Swapping side chains on a minibinder for a YD repeat

The target is the YD repeat (two copies) from Lactobacillales: MKNDADNFVSEEVITQEGKTVVQKYEYDSLGQVTQMTVCDKNKKKELASYAYSYDLAGNKLTSTETINGKEQTTGFTYDDNNRLLSMKNDDQTIKYEYDKNGNRVKQSGTDEVLDYIYDTGNRLQ

The starting binder: SSSSSSEAEIDALLQEIVRLMPRAFDDFLRDARRLRDAQGSSSPFASFYSSDPELRRLWREYQQELGRQILDILERIEAVERQ

Folding the sequences together gives this model.
Amino acid sequence: MKNDADNFVSEEVITQEGKTVVQKYEYDSLGQVTQMTVCDKNKKKELASYAYSYDLAGNKLTSTETINGKEQTTGFTYDDNNRLLSMKNDDQTIKYEYDKNGNRVKQSGTDEVLDYIYDTGNRLQ
Amino acid sequence: SSSSSSEAEIDALLQEIVRLMPRAFDDFLRDARRLRDAQGSSSPFASFYSSDPELRRLWREYQQELGRQILDILERIEAVERQ
Repeated sequence: MKNDADNFVSEEVITQEGKTVVQKYEYDSLGQVTQMTVCDKNKKKELASYAYSYDLAGNKLTSTETINGKEQTTGFTYDDNNRLLSMKNDDQTIKYEYDKNGNRVKQSGTDEVLDYIYDTGNRLQ
Repeated sequence: SSSSSSEAEIDALLQEIVRLMPRAFDDFLRDARRLRDAQGSSSPFASFYSSDPELRRLWREYQQELGRQILDILERIEAVERQ
């Protein structure tokens, strides 16, 4: 018996104290998730949706977030060891560097994560 | 206005949901990759994912935990709406 994307759950319904959330999923022919959608069933309202694409190694290549009809797309790049090198959207580009042991030693392109960069860089010189 | 204060609080809670889903999915992808690596598995990742009962169980657990967390946030939104 062959396994394929048709064996994955396309909808999960979670109910707690009379409130219901529906999570919907779509898959490509390789079984990778290409769409996730979250809905408030009681209000019949989509809260958010996410669309994904992948490279041949199965890493996320793009992620598109849609909220109230507004889309934002983030692109990702990877090194030969499938470690994240960059994330890019219309607002910013964030880049990562690694040492020979695979430890992330630098993050650049945003001020919000300076703790990580300074701590790692100071200790690994 | 005073009604915009409650709307801002509700919007912040909705943004928590928006950020929660992709973060939980990234956690699942990380866990799935670790499982694949421990088994000495092949690429593509998705073929392994579709045929592995343990990976399917982890996917279901991710879905259920995410659903519970989203419902908790929706309950907090409802409480703000009642004020």

Every structure here is computed, and every verdict on binding comes from a predicted interface score rather than a measurement.

1. Q: What happens with isoleucine in place of the binder's Trp59 and histidine in place of its Leu66? A: The pair is predicted to be very harmful, so the starting design remains the baseline. Trp59 rests against the target's Tyr25 and Val33 and hydrogen-bonds to Tyr27, while Leu66 only grazes the target. The variant cannot be placed with confidence. Isoleucine lacks tryptophan's broad ring and hydrogen-bond donor, a plausible cause, though histidine may share the blame.

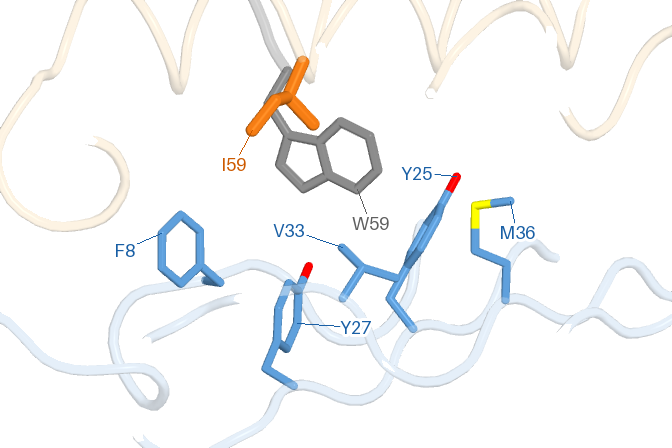
Isoleucine in place of Trp59 near target Tyr25, Tyr27 and Val33, with the variant overlaid on the earlier pose (old side chain gray, new orange, target residues blue). The close-ups each come from a single predicted structure, whose polar contacts are dashed; the text goes by what most predictions agree on, which may be fewer bonds.

2. Q: How does glutamine in place of Pro22 fare? A: It is superior by the score and becomes the baseline. Proline, in the binder's first helix, leans on the target's Tyr50. Glutamine keeps that contact and adds a hydrogen bond, while the binder's Val18 also settles against Tyr50. Removing proline restores a backbone NH, so a more regular helix may contribute too.

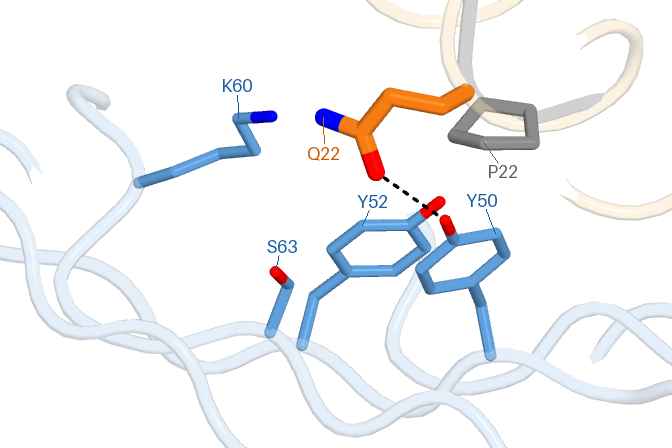
Glutamine in place of Pro22, with target Tyr50 and Tyr52.

3. Q: What about leucine in place of Phe45 and aspartate in place of Glu78? A: The combination is predicted to be beneficial, and both swaps carry forward. In the second helix, Phe45 touches the target's Gly58, whereas leucine finds no lasting partner. In the third, Glu78 forms a salt bridge with target Lys19 but lies near the like-charged Asp40. The shorter aspartate avoids that neighbor and bridges both Lys19 and Lys43. Better charge pairing may explain the gain, but neither swap is tested alone.

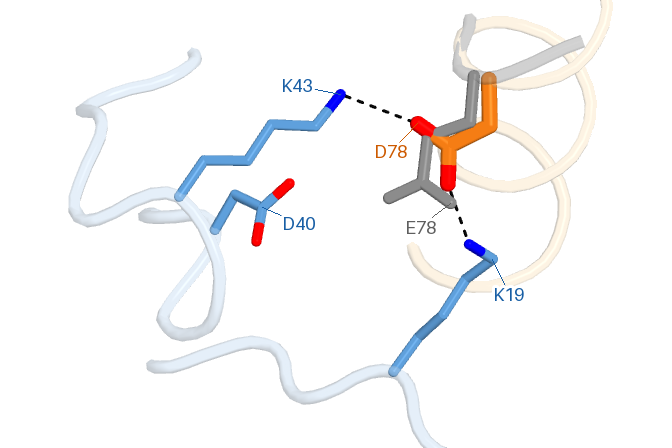
Aspartate in place of Glu78, with target Lys19, Asp40 and Lys43.

4. Q: What comes of phenylalanine in place of Val18 and tyrosine in place of Leu66? A: The variant is far inferior by the score and is dropped. Phenylalanine meets the same target residues as valine (Tyr50, Glu65 and Ile67), and Tyr66 makes no stable contact. Meanwhile, the binder's Gln22 loses its hold on Tyr50. A bulky ring at 18 may push the first helix away, although the tyrosine could also be responsible.

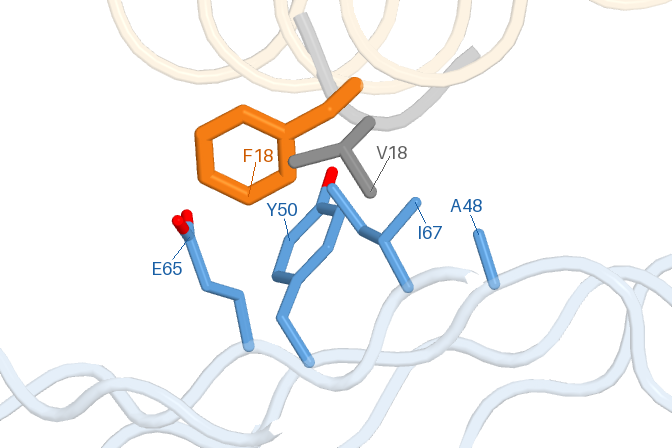
Phenylalanine in place of Val18, with target Tyr50, Glu65 and Ile67.

5. Q: And glutamate in place of Arg56, with glutamine in place of Glu75? A: These are predicted to be strongly deleterious, and the baseline stands. Arg56 lies against the target's Asn7 and Phe8 and hydrogen-bonds to the Asn7 backbone; glutamate keeps none of this. Gln75 still touches target Lys19 but cannot form a salt bridge, and the binder's Trp59 loses its bond to Tyr27. A negative charge may suit this end of the target poorly, given Asp4 and Asp6, but the two swaps cannot be separated.

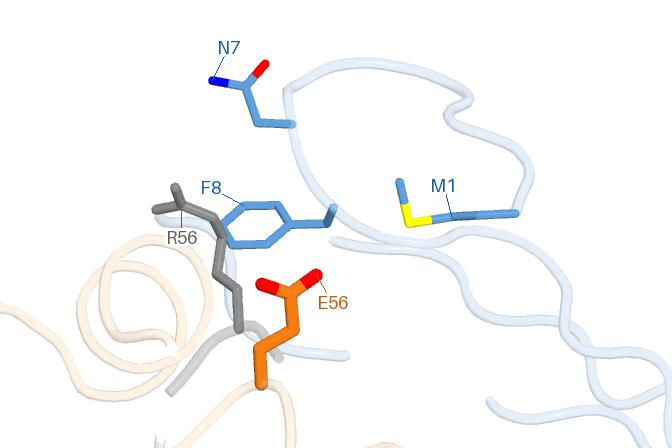
Glutamate in place of Arg56, with target Asn7 and Phe8.

6. Q: What is the effect of alanine in place of Val18 and valine in place of Ile70? A: Together they are predicted to be helpful, giving a new baseline. Ala18 keeps valine's target partners and makes a backbone hydrogen bond to Tyr50, while Val70 still meets the target's Val21 and Val38. The binder's Met21 gains contact with Thr37, and Leu66 with Gln23, though Gln22 loses its hydrogen bond. Smaller side chains may let the helices sit closer to the target's strands.

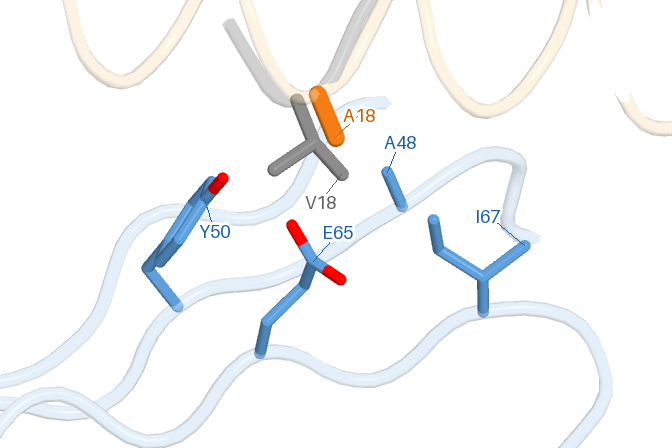
Alanine in place of Val18, with target Tyr50, Glu65 and Ile67.

7. Q: How do arginine in place of Gln15 and aspartate in place of Glu75 compare with that baseline? A: They are predicted to be neutral and are not kept. Gln15 only brushes the target, whereas arginine pairs with its Glu65 and lies against Ile67. Asp75 forms a salt bridge with target Lys19 and escapes the repulsion from Glu17. The contacts look favorable and do not explain the flat result.

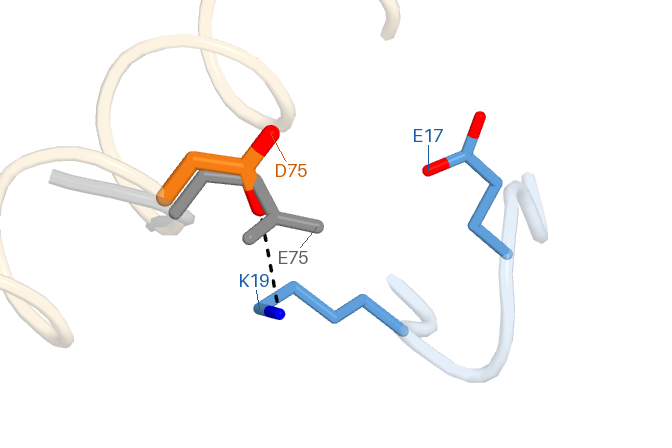
Aspartate in place of Glu75, with target Glu17 and Lys19.

8. Q: What follows from valine in place of Tyr49 and arginine in place of Gln63? A: The score is about level, so the baseline holds. Tyr49 skims the target loop from Gly31 to Val33, while Val49 makes a backbone hydrogen bond to Asn7. Arg63, in the third helix, retains glutamine's contacts with target Gln23 and Tyr25. It also reaches Val9, the Asp6 backbone and Glu12, with which it forms a salt bridge.

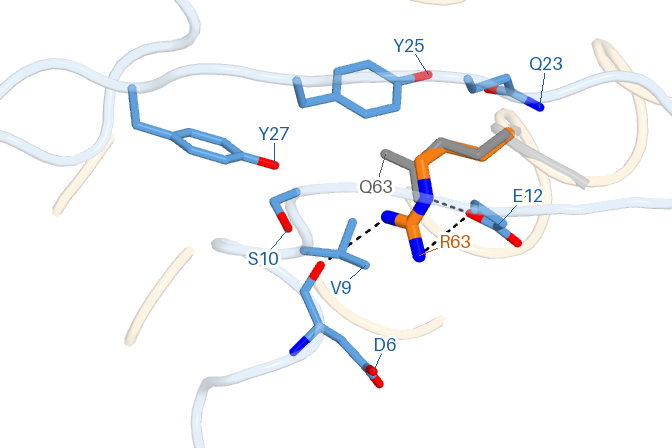
Arginine in place of Gln63, with target Asp6, Val9, Glu12, Gln23 and Tyr25.

9. Q: What does arginine in place of Gln63 do alone? A: It is predicted to be neutral and is set aside. The old contacts persist, joined again by the target's Val9 and Glu12. The binder's Arg60 already pairs with Glu12, so another positive partner may add little.

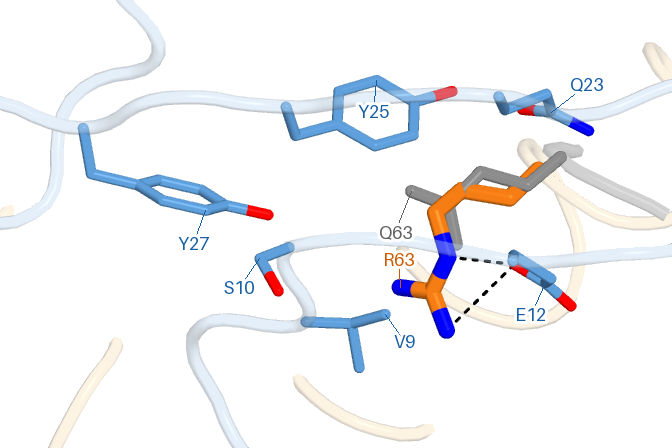
Arginine in place of Gln63, with target Val9, Glu12, Gln23 and Tyr25.

10. Q: What if glutamine in place of the binder's Arg23 accompanies arginine in place of Gln63? A: The pair is predicted to be harmless, but the baseline stays. Neither residue at binder position 23 holds a contact with the target, which probably explains why losing that charge matters little. Arg63 again bridges to target Glu12.

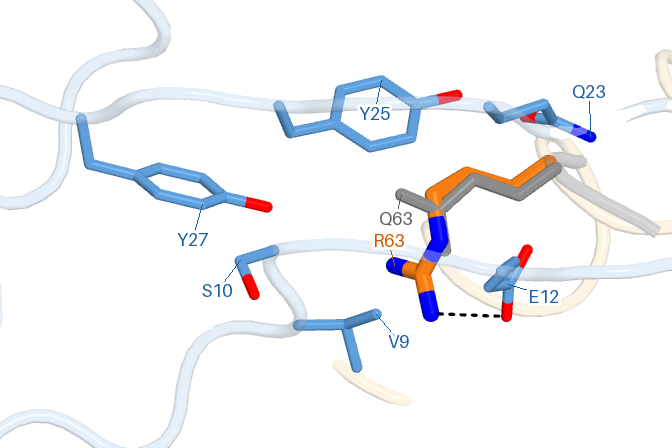
Arginine in place of Gln63, beside target Glu12, Gln23 and Tyr25.

11. Q: How about glycine in place of Ala46, with arginine in place of Gln63? A: This is neither superior nor inferior by the score, and it is not adopted. Ala46 rests on the target's Gln32, while glycine, with no side chain, only grazes Leu30 and Gln32. Arg63 makes its usual contacts, so the pair shows no clear need for alanine's methyl group.

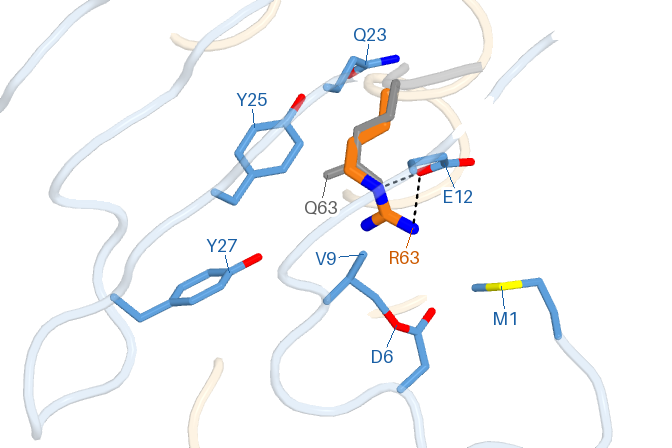
Arginine in place of Gln63, among target Asp6, Val9, Glu12 and Tyr25.

12. Q: What results from lysine in place of Ser51 and arginine in place of Gln63? A: The prediction is neutral, leaving the baseline unchanged. Position 51, in the second helix, has no lasting target partner as either serine or lysine. Arg63 repeats its salt bridge with target Glu12.

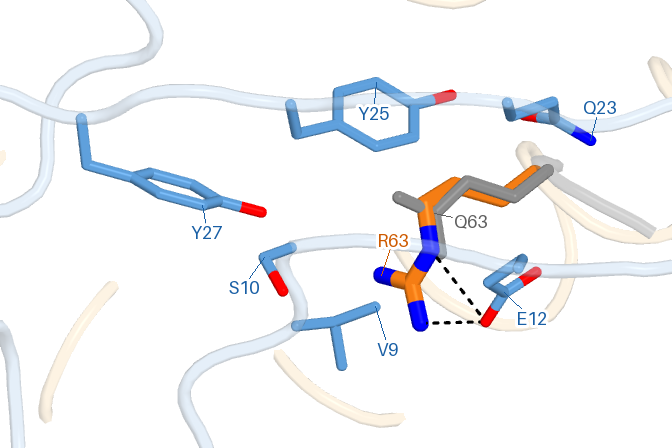
Arginine in place of Gln63, near target Val9, Glu12 and Tyr25.

13. Q: How does valine in place of Tyr49 do by itself? A: It is level by the score and is not kept. Tyrosine's light touch on the target's Gly31, Gln32 and Val33 disappears, and trial 8's bond to Asn7 does not recur. The ring seems to contribute little.

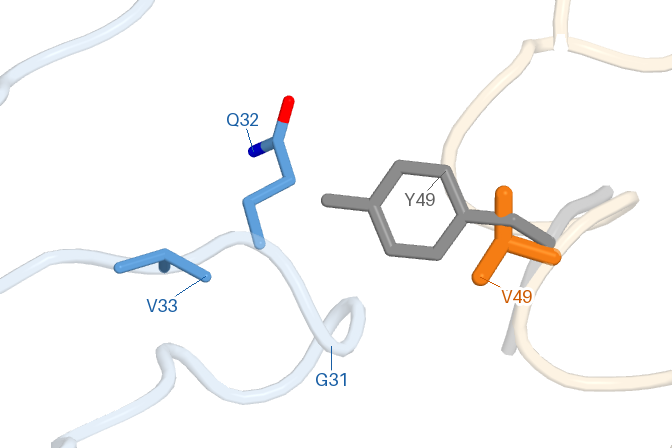
Valine in place of Tyr49, with target Gly31, Gln32 and Val33.

14. Q: And glycine in place of Ala46 by itself? A: It is predicted to be harmless, with no gain to carry forward. Contact with the target's Gln32 fades, while the binder's Arg56 picks up Asp6 and Trp59 picks up Phe8. Either alanine's contact is minor or these shifts offset its loss.

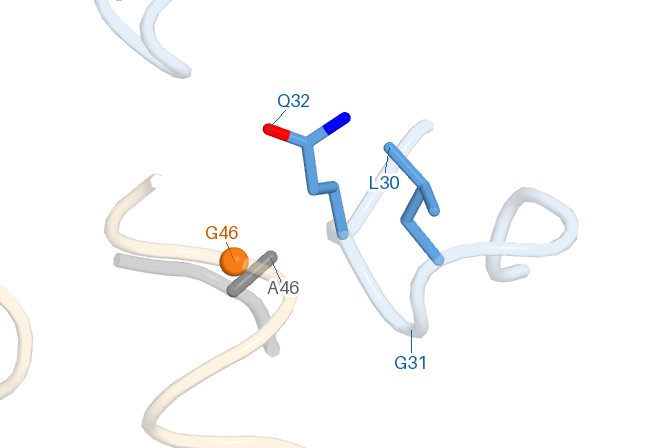
Glycine in place of Ala46, with target Leu30, Gly31 and Gln32.

15. Q: What happens with isoleucine in place of Leu14 and glutamine in place of Arg56? A: The two are predicted to be neutral, so the baseline remains. Leu14 sits against the target's Leu47 and Ile67, which isoleucine only brushes. Arg56 by now has just a faint contact with target Asn7, whereas glutamine hydrogen-bonds to it and meets Phe8. A loss and a gain may cancel, but a positive charge at 56 appears dispensable here.

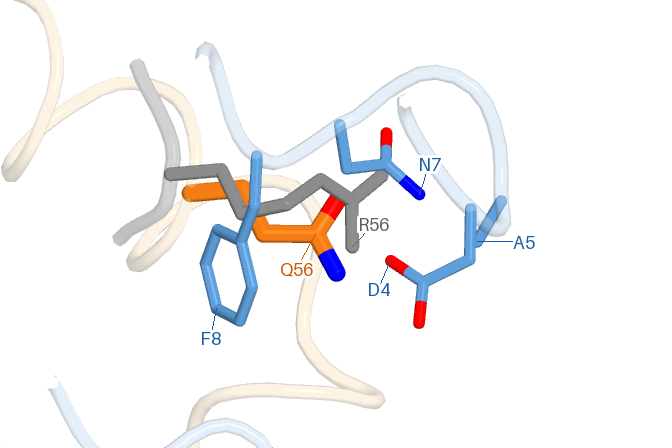
Glutamine in place of Arg56, with target Asn7 and Phe8.

16. Q: What does arginine in place of Gln15 do alone? A: The score changes little, and the swap is not kept. Arginine lies against the target's Ile67, which glutamine merely skims, but trial 7's salt bridge with Glu65 is absent. That pairing seems unreliable.

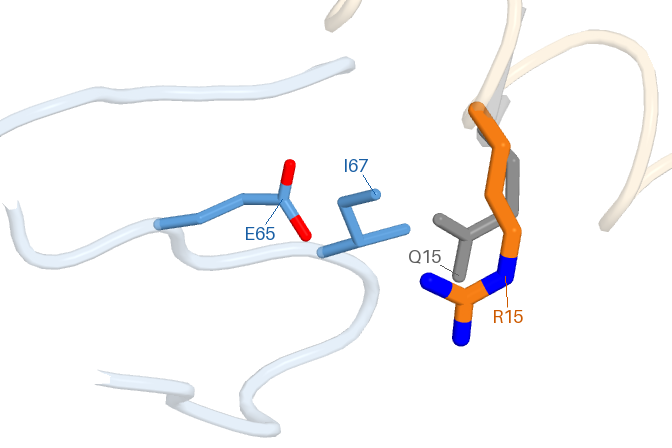
Arginine in place of Gln15, with target Glu65 and Ile67.

The best design comes from trial 6 and is far superior to the start by the score. It carries Ala18, Gln22, Leu45, Val70 and Asp78: SSSSSSEAEIDALLQEIARLMQRAFDDFLRDARRLRDAQGSSSPLASFYSSDPELRRLWREYQQELGRQVLDILERIDAVERQ

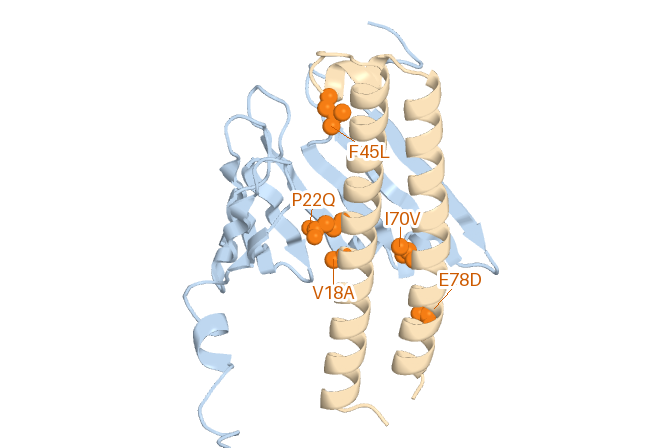
The final complex, with the target pale blue, the binder pale orange and side chains that differ from the start as orange spheres.

The predictions favor a binder that lays its first and third helices against the target's strands. On the first, they favor a small residue at 18 and glutamine over proline at 22, both against target Tyr50. Hydrophobic Met21 and Phe25, never varied, cover the target's Met36 and its neighbors, and Asp26 pairs with Lys60.

On the third helix, the favored design keeps Trp59 against target Tyr25 and Tyr27, and glutamine at 63, where arginine does about as well. Aliphatic Val70, Leu71 and Leu74 gather around the target's Val21. Arg60 pairs with target Glu12, while acidic Asp78 and Glu81 serve the Lys19 and Lys43 patch.

The predictions caution against replacing Trp59 with isoleucine, putting rings at 18 or 66, and making 56 acidic while removing the charge at 75, though each warning rests on paired swaps. The swaps tried at 15, 23, 46, 49 and 51 make little predicted difference, and an extra salt bridge does not guarantee a better score.